A phenylalanine, its ring carried on a helix beside a second aromatic residue, is the landmark of this binding site. It belongs to a LysM peptidoglycan-binding domain-containing protein from Ruminococcus, and its surroundings mix hydrophobic strands with arginine-bearing loops.

The target sequence, possibly just part of that protein, is: MVTYTVRPGNTLYAIAQFFGTNPEEIAEANGLVPPYTIFPGQELLLPIEEIRSPRYYVVRPGDTILSIADRYGLELENILSLNKLENPNIIYPGQILRLTK

The starting design is an 82-residue helical minibinder: SSKKGMSQKEFQKFVQKYYKNGGSEKLIKEFIESIFATKEEQKQAMKEYKSFLKEFKKYAKTEDELELIIMPLILALYMEAQ

Here is the predicted structure of the unmutated complex.
Amino acid sequence: MVTYTVRPGNTLYAIAQFFGTNPEEIAEANGLVPPYTIFPGQELLLPIEEIRSPRYYVVRPGDTILSIADRYGLELENILSLNKLENPNIIYPGQILRLTK
Amino acid sequence: SSKKGMSQKEFQKFVQKYYKNGGSEKLIKEFIESIFATKEEQKQAMKEYKSFLKEFKKYAKTEDELELIIMPLILALYMEAQ
């Protein structure tokens, strides 16, 4: 478990994205209920041992689905399924991919 | 609060422009101004961006590592505005 102190302007979503987790997992670990309100100075338990794959990923120049899958230790087929790509061999910088369920 | 948002196609074009121009802070400011409707929201979003960047950029030893910090922040702002 990693702890994080909420800073002014932070949202649960931004914290989750930065640490490679999701808002629902943070909320569950901290007993938060919708609308998941957080406050500056609040200590959040992050349900991670180390940084892991983000749920959403922005494609960068030079990326392929294979290189992204390899970087995060993910299965290519799962990424293709989650994103319903029209042409799985073509992705563009700035495209948003879902990497996990 | 009033949110403007941005289509995924528009976001894709912004990211391509960002990389083409070497990732300037001016482009980040323009992005924030384009996705949040009010000056108060824009100021808050810029504050959030700078706060996270300041806290975490000390872990980036190269420009490539810095982009690993910046792009998740850009995505988080995009998602918040939707």

Every structure here, and every rise or fall in binding, is a computed prediction that no measurement has confirmed. Each design is made from, and compared with, the best one so far, called the template. At the start, binder helix 1 lies against target V58, G94 and I96, helix 3 covers the landmark F18, and helix 4 reaches target A14, Y56 and V58.

Q: What does L68N/P72L do in helix 4?

A: Predicted binding is improved. Binder L68 only grazes target R60, whereas N68 hydrogen-bonds to target Y72. Binder P72 hardly reaches target Q17, while L72 rests against target P54, and binder Y59, D64 and M71 also gain contacts. Removing a proline may steady the helix, though neither edit is tested alone. Both enter the template.

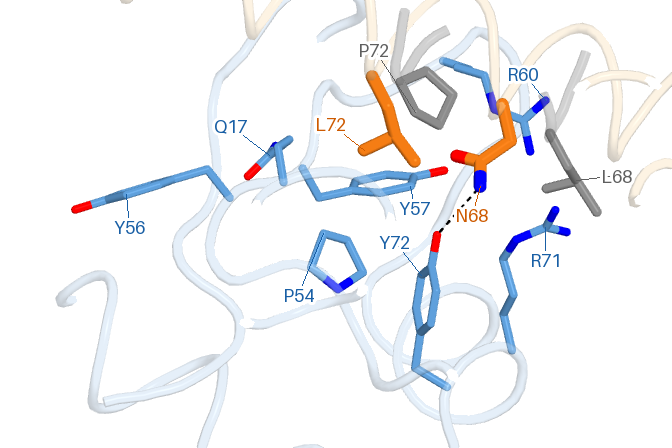
L68N/P72L near target Q17, P54, R60 and Y72, with old side chains gray, new ones orange and target residues blue. The close-ups each come from a single predicted structure, whose polar contacts are dashed; only those that persist from model to model count as bonds in the text.

Q: How does F52Y/E55Q fare in helix 3?

A: Computed binding goes up. The binder shifts, and position 52 leaves target N10, A14 and I15 to lie against Y4 and hydrogen-bond to the T5 backbone. Position 55 trades a salt bridge with target R7 for contact with V2 and a hydrogen bond to the T3 backbone, while binder E48 takes over R7. The new polar groups seem suited to this strand's backbone, and both edits are kept.

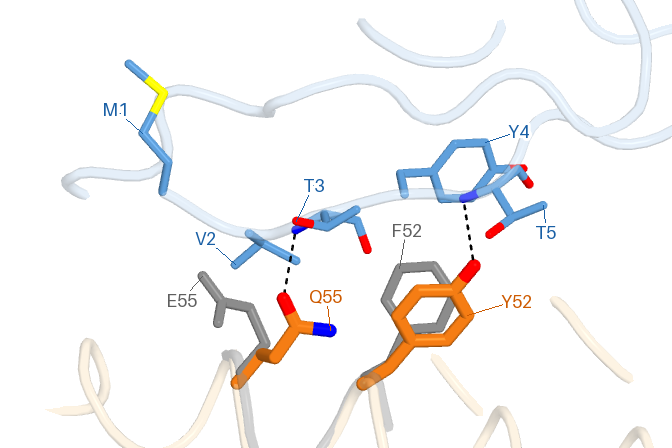
F52Y/E55Q beside target V2, T3, Y4 and T5, with the old binder laid onto the new pose.

Q: What happens with L72D/A76P?

A: Predicted binding is sharply reduced. D72 forms a salt bridge with target R60 but gives up the leucine's contacts with F18 and P54. Position 76 also leaves target F18, for Q17, and in the shifted pose binder Q55 loses its strand contacts. Uncovering F18 and putting proline in a helix are both plausible costs.

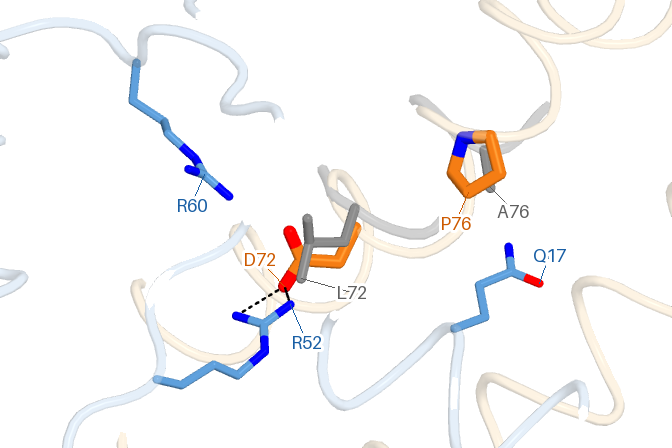
L72D/A76P with target Q17, R52 and R60, the old binder overlaid on the new pose.

Q: How does E67Q/L75W compare with the template?

A: It is strongly disfavored by the calculation. Neutral Q67 loses the salt bridge to target R60. Binder L75 nestles among target F18, Y56, V58 and I96, but W75 keeps only F18 and I96. The pose shifts and binder F11 comes off target V58 and I96, suggesting that tryptophan is too bulky here.

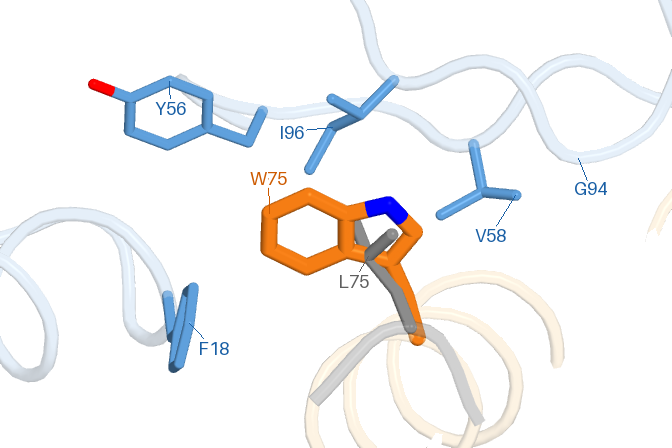
L75W among target F18, Y56, V58 and I96.

Q: What is the effect of F56E/E80G?

A: Computed binding goes down. Binder F56 sits against target V2, F19 and I48, a greasy patch ill suited to a carboxylate, and E56 makes no lasting contact. G80 has no side chain to maintain the salt bridge with target R7. Binder E48 and Y52 lose their contacts too, so the disturbance spreads along helix 3.

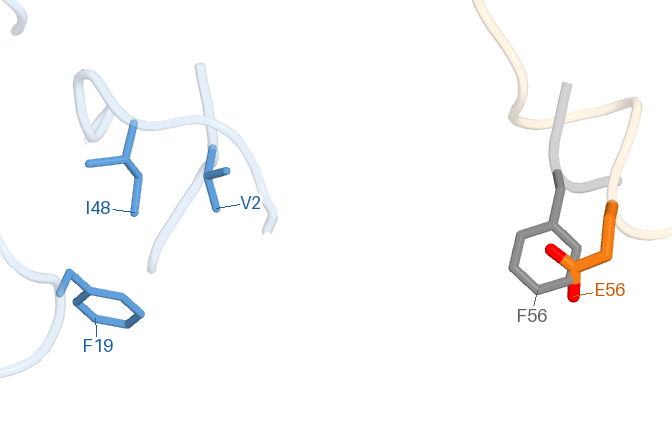
F56E beside target V2, F19 and I48.

Q: Where does K29E/A76L lead?

A: The pair is predicted to be beneficial. Binder A76 touches target F18, and the longer L76 reaches R7 as well. Binder Y59 gains contact with target I48, although binder N68 loses its bond to target Y72. Position 29, in helix 2, has no stable target contact before or after. Fuller packing by leucine is the likelier explanation, but the edits are not separated, and both carry forward.

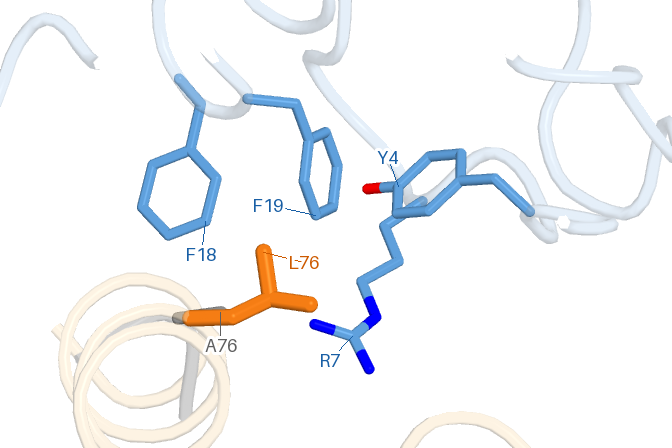
A76L near target Y4, R7, F18 and F19.

Q: What comes of F11H/L76E?

A: Predicted binding falls steeply, and the binder can no longer be placed reliably. In the template, F11 lies against target V58 and I96, and L76 against target R7 and F18. Making both positions polar presumably undermines that packing, but there are no trustworthy new contacts to inspect.

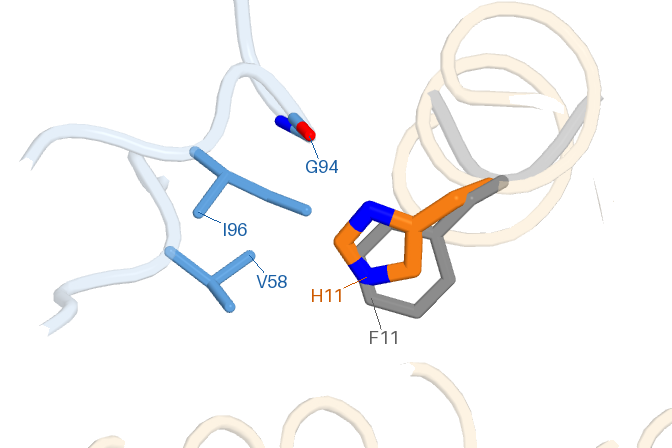
F11H near target V58, G94 and I96, with the variant laid onto the template's pose.

Q: How does the calculation judge Q55D/N68Y?

A: The pair is heavily disfavored. The shorter D55 still touches target V2 but loses the hydrogen bond to the T3 backbone. Binder N68, which in this template hydrogen-bonds to target R60, gives way to a ring lying against target I51, P54 and Y57. The added packing apparently cannot replace the lost polar contacts.

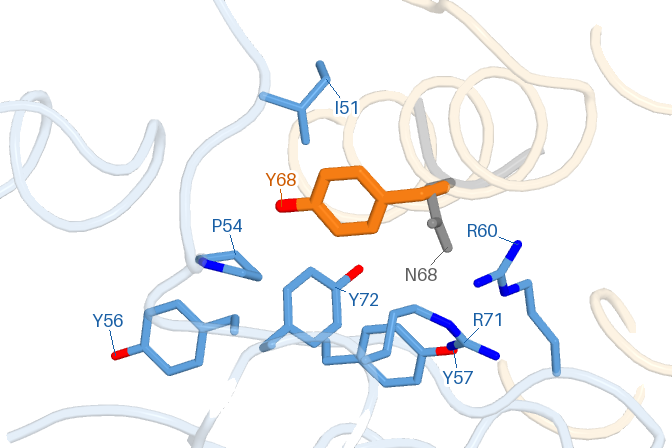
N68Y amid target I51, P54, Y57 and R60.

Q: What about Q55N/N68S at the same positions?

A: Predicted binding is reduced. N55 retains an amide and the contact with target V2, yet misses the T3 backbone. S68 only skims target R60 and Y72. Each side chain is shorter than the one it replaces, so reach may matter as much as polarity.

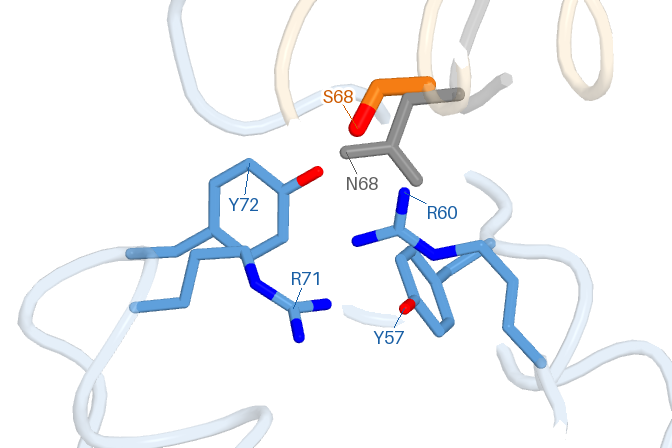
N68S near target Y57, R60, R71 and Y72.

Q: How does helix 1 take F11M/V15F?

A: Computed binding drops a long way. M11 only brushes target G94 and I96, where F11 sits firmly on V58 and I96. F15 keeps the valine's contacts and adds target I96, while binder Q16 loses its packing against target P93. Moving the aromatic ring one turn along the helix does not seem to reproduce the original fit.

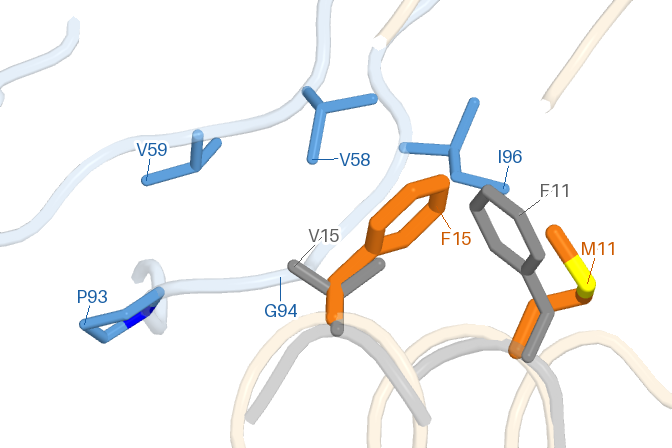
F11M/V15F facing target V58, P93, G94 and I96.

Q: What does M71Q/L77I change?

A: It is predicted to be strongly deleterious. Q71 stays on target V58 and even hydrogen-bonds to its backbone, but the methionine's packing against target R60 disappears, as does that of binder E67. Position 77 makes no persistent contact either way. A new hydrogen bond may be poor compensation for taking an amide out of water and losing nonpolar contact.

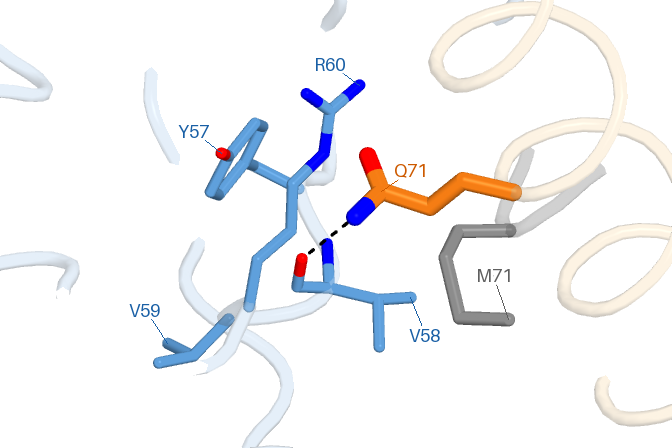
M71Q alongside target V58 and R60.

Q: How does Q55Y/N68D turn out?

A: The calculation disfavors it. Y55 touches target M1 and V2 and hydrogen-bonds to the I48 backbone, while D68 forms salt bridges with target R60 and R71. However, the hydrogen bonds from binder positions 52, 55 and 59 to the backbone of target T5, T3 and M1 all vanish. That row of bonds may be worth more than the attractive new contacts.

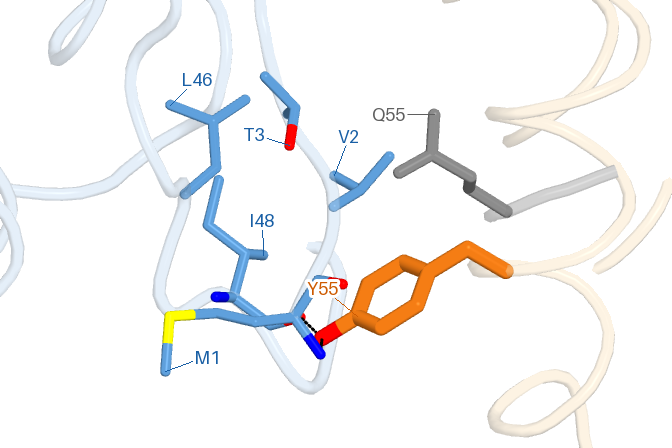
Q55Y near target M1, V2, T3 and I48.

Q: What follows from V15Q/Q16M?

A: Predicted binding is greatly reduced, with no dependable pose. In the template, V15 fits against target V58 and G94, and Q16 hydrogen-bonds to the backbone of target P93. The edits reverse this nonpolar and polar pattern, which probably suits neither spot, though their separate costs are unknown.

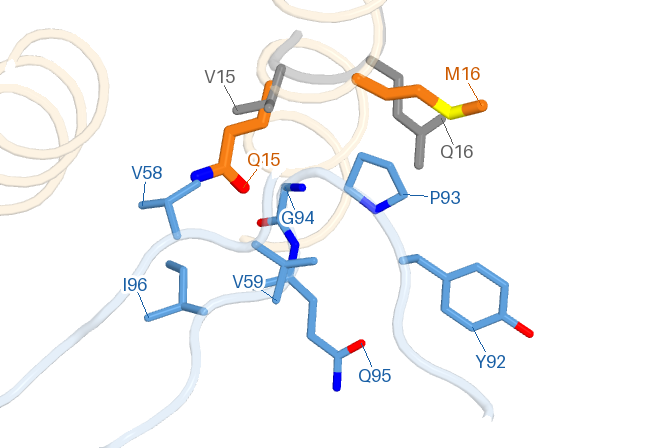
V15Q/Q16M near target V58, P93 and G94, with the variant overlaid on the template's pose.

Q: How does L72A/L75I perform?

A: Computed binding goes down sharply. Binder L72 now covers target F18 and F19, whereas A72 scarcely reaches F18. I75 keeps the same target partners as L75, and binder M71 loses target R60. The missing bulk at 72 is the visible suspect, although isoleucine's different branching could also hurt.

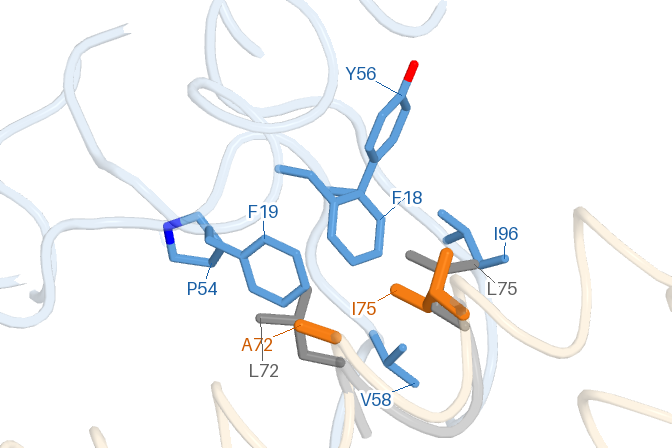
L72A/L75I with target F18, F19, Y56, V58 and I96.

Q: What is the verdict on Q55E/M71D?

A: This design is strongly disfavored by the calculation. E55 moves from target V2 and T3 to Y4 and R7, and D71 exchanges packing against target V58 and R60 for a salt bridge with R60. The pose shifts, taking binder Y52 off target Y4 and T5. Unlike glutamine, a charged glutamate cannot donate a side-chain hydrogen bond, which may help explain the slip.

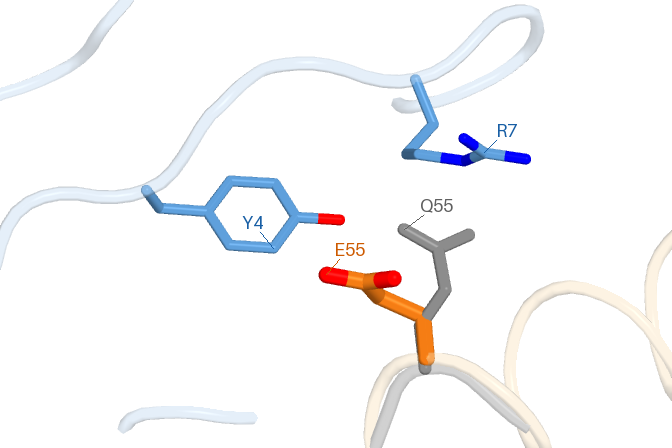
Q55E beside target Y4 and R7, with the old binder laid onto the new pose.

Q: What does Y52F/L76A do?

A: Predicted binding is much reduced. With both starting residues restored, the binder shifts: F52 returns to target N10, A14 and I15, and A76 sits on target A14 instead of R7 and F18. Binder Q55 also loses target V2 and T3. The tyrosine hydroxyl plausibly helps set the pose, though the smaller residue at 76 may share the blame.

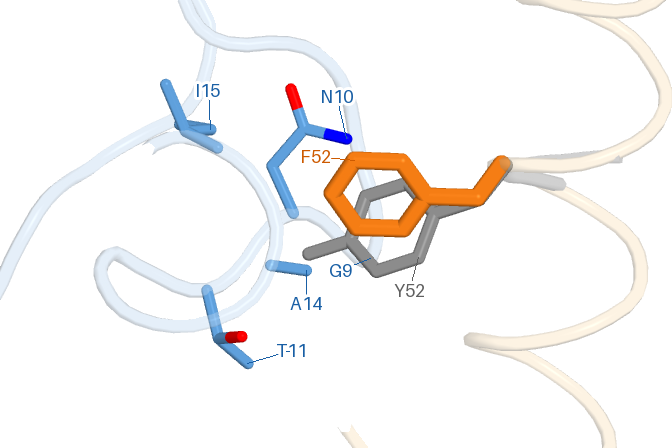
Y52F near target N10, A14 and I15, the old binder overlaid on the new pose.

Q: How does L77W/M79F fare?

A: The pair is predicted to be deleterious. W77 makes only glancing contact with target R7, and F79 adds target I96 to the methionine's partners, F18 and Y56. Elsewhere, binder F56 loses target F19 and binder M71 loses target R60. The larger rings may disturb nearby packing, but the contacts give no clear explanation.

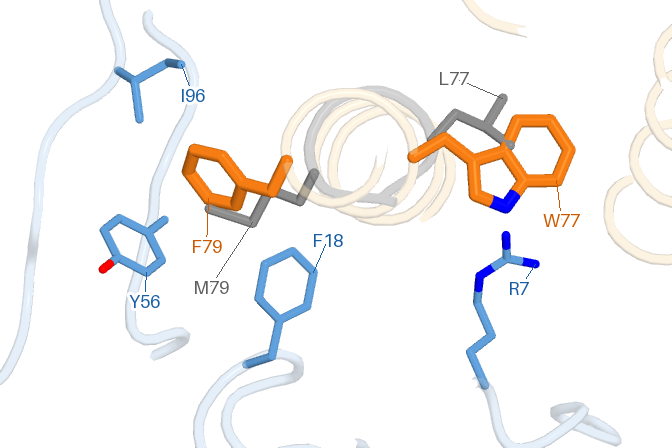
L77W/M79F with target R7, F18, Y56 and I96.

Q: What results from F56Y/L72R?

A: Computed binding falls far below the template's. Y56 touches target F18 and F19 but leaves V2 and I48. R72 keeps target F18, reaches P54 and hydrogen-bonds to the R52 backbone, yet loses F19. Binder Y52 also loses its bond to target T5. Polar tips seem to draw these side chains out of their hydrophobic seats.

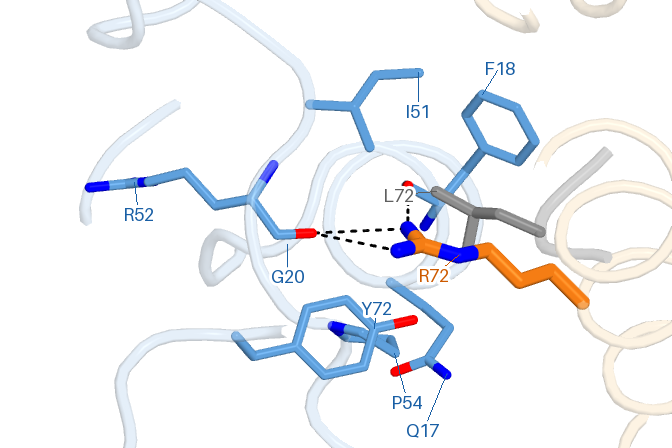
L72R near target F18, R52 and P54.

The best design overall carries K29E/F52Y/E55Q/L68N/P72L/A76L. Its predicted binding is far better than that of the start, and its interface is modelled with confidence.

Its sequence is: SSKKGMSQKEFQKFVQKYYKNGGSEKLIEEFIESIFATKEEQKQAMKEYKSYLKQFKKYAKTEDELENIIMLLILLLYMEAQ

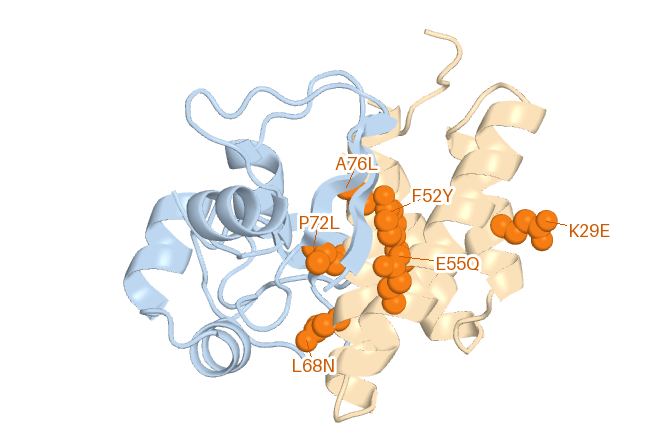
The whole final complex, with the target pale blue, the binder pale orange and side chains that differ from the start as orange spheres.

For this target, the predictions favor a hydrophobic center of well-fitted side chains. Binder leucines at 72, 75 and 76, together with M79, surround target F18. Binder F11, V15 and M71 cover target V58, with F11, L75 and Y78 on target I96, and binder F56 fills the patch formed by target V2, F19 and I48.

Around that center, they favor hydrogen-bonding side chains long enough to reach the target's backbone: binder Y52, Q55 and Y59 for target T5, T3 and M1, and binder Q16 for target P93. Binder E48 and E80 pair with target R7, while binder D64, E67 and the neutral N68 engage target R60.

The calculation disfavors designs that put charged or polar groups in the center, proline in helix 4, a small residue at 72 or 76, tryptophan at 75, or shorter side chains at 55 and 68. Because the edits come in pairs, these single-position preferences are inferences. The recurring lesson is that a new salt bridge or hydrogen bond does not raise predicted binding here when it comes at the expense of the central packing or the bonds to the target's first strand.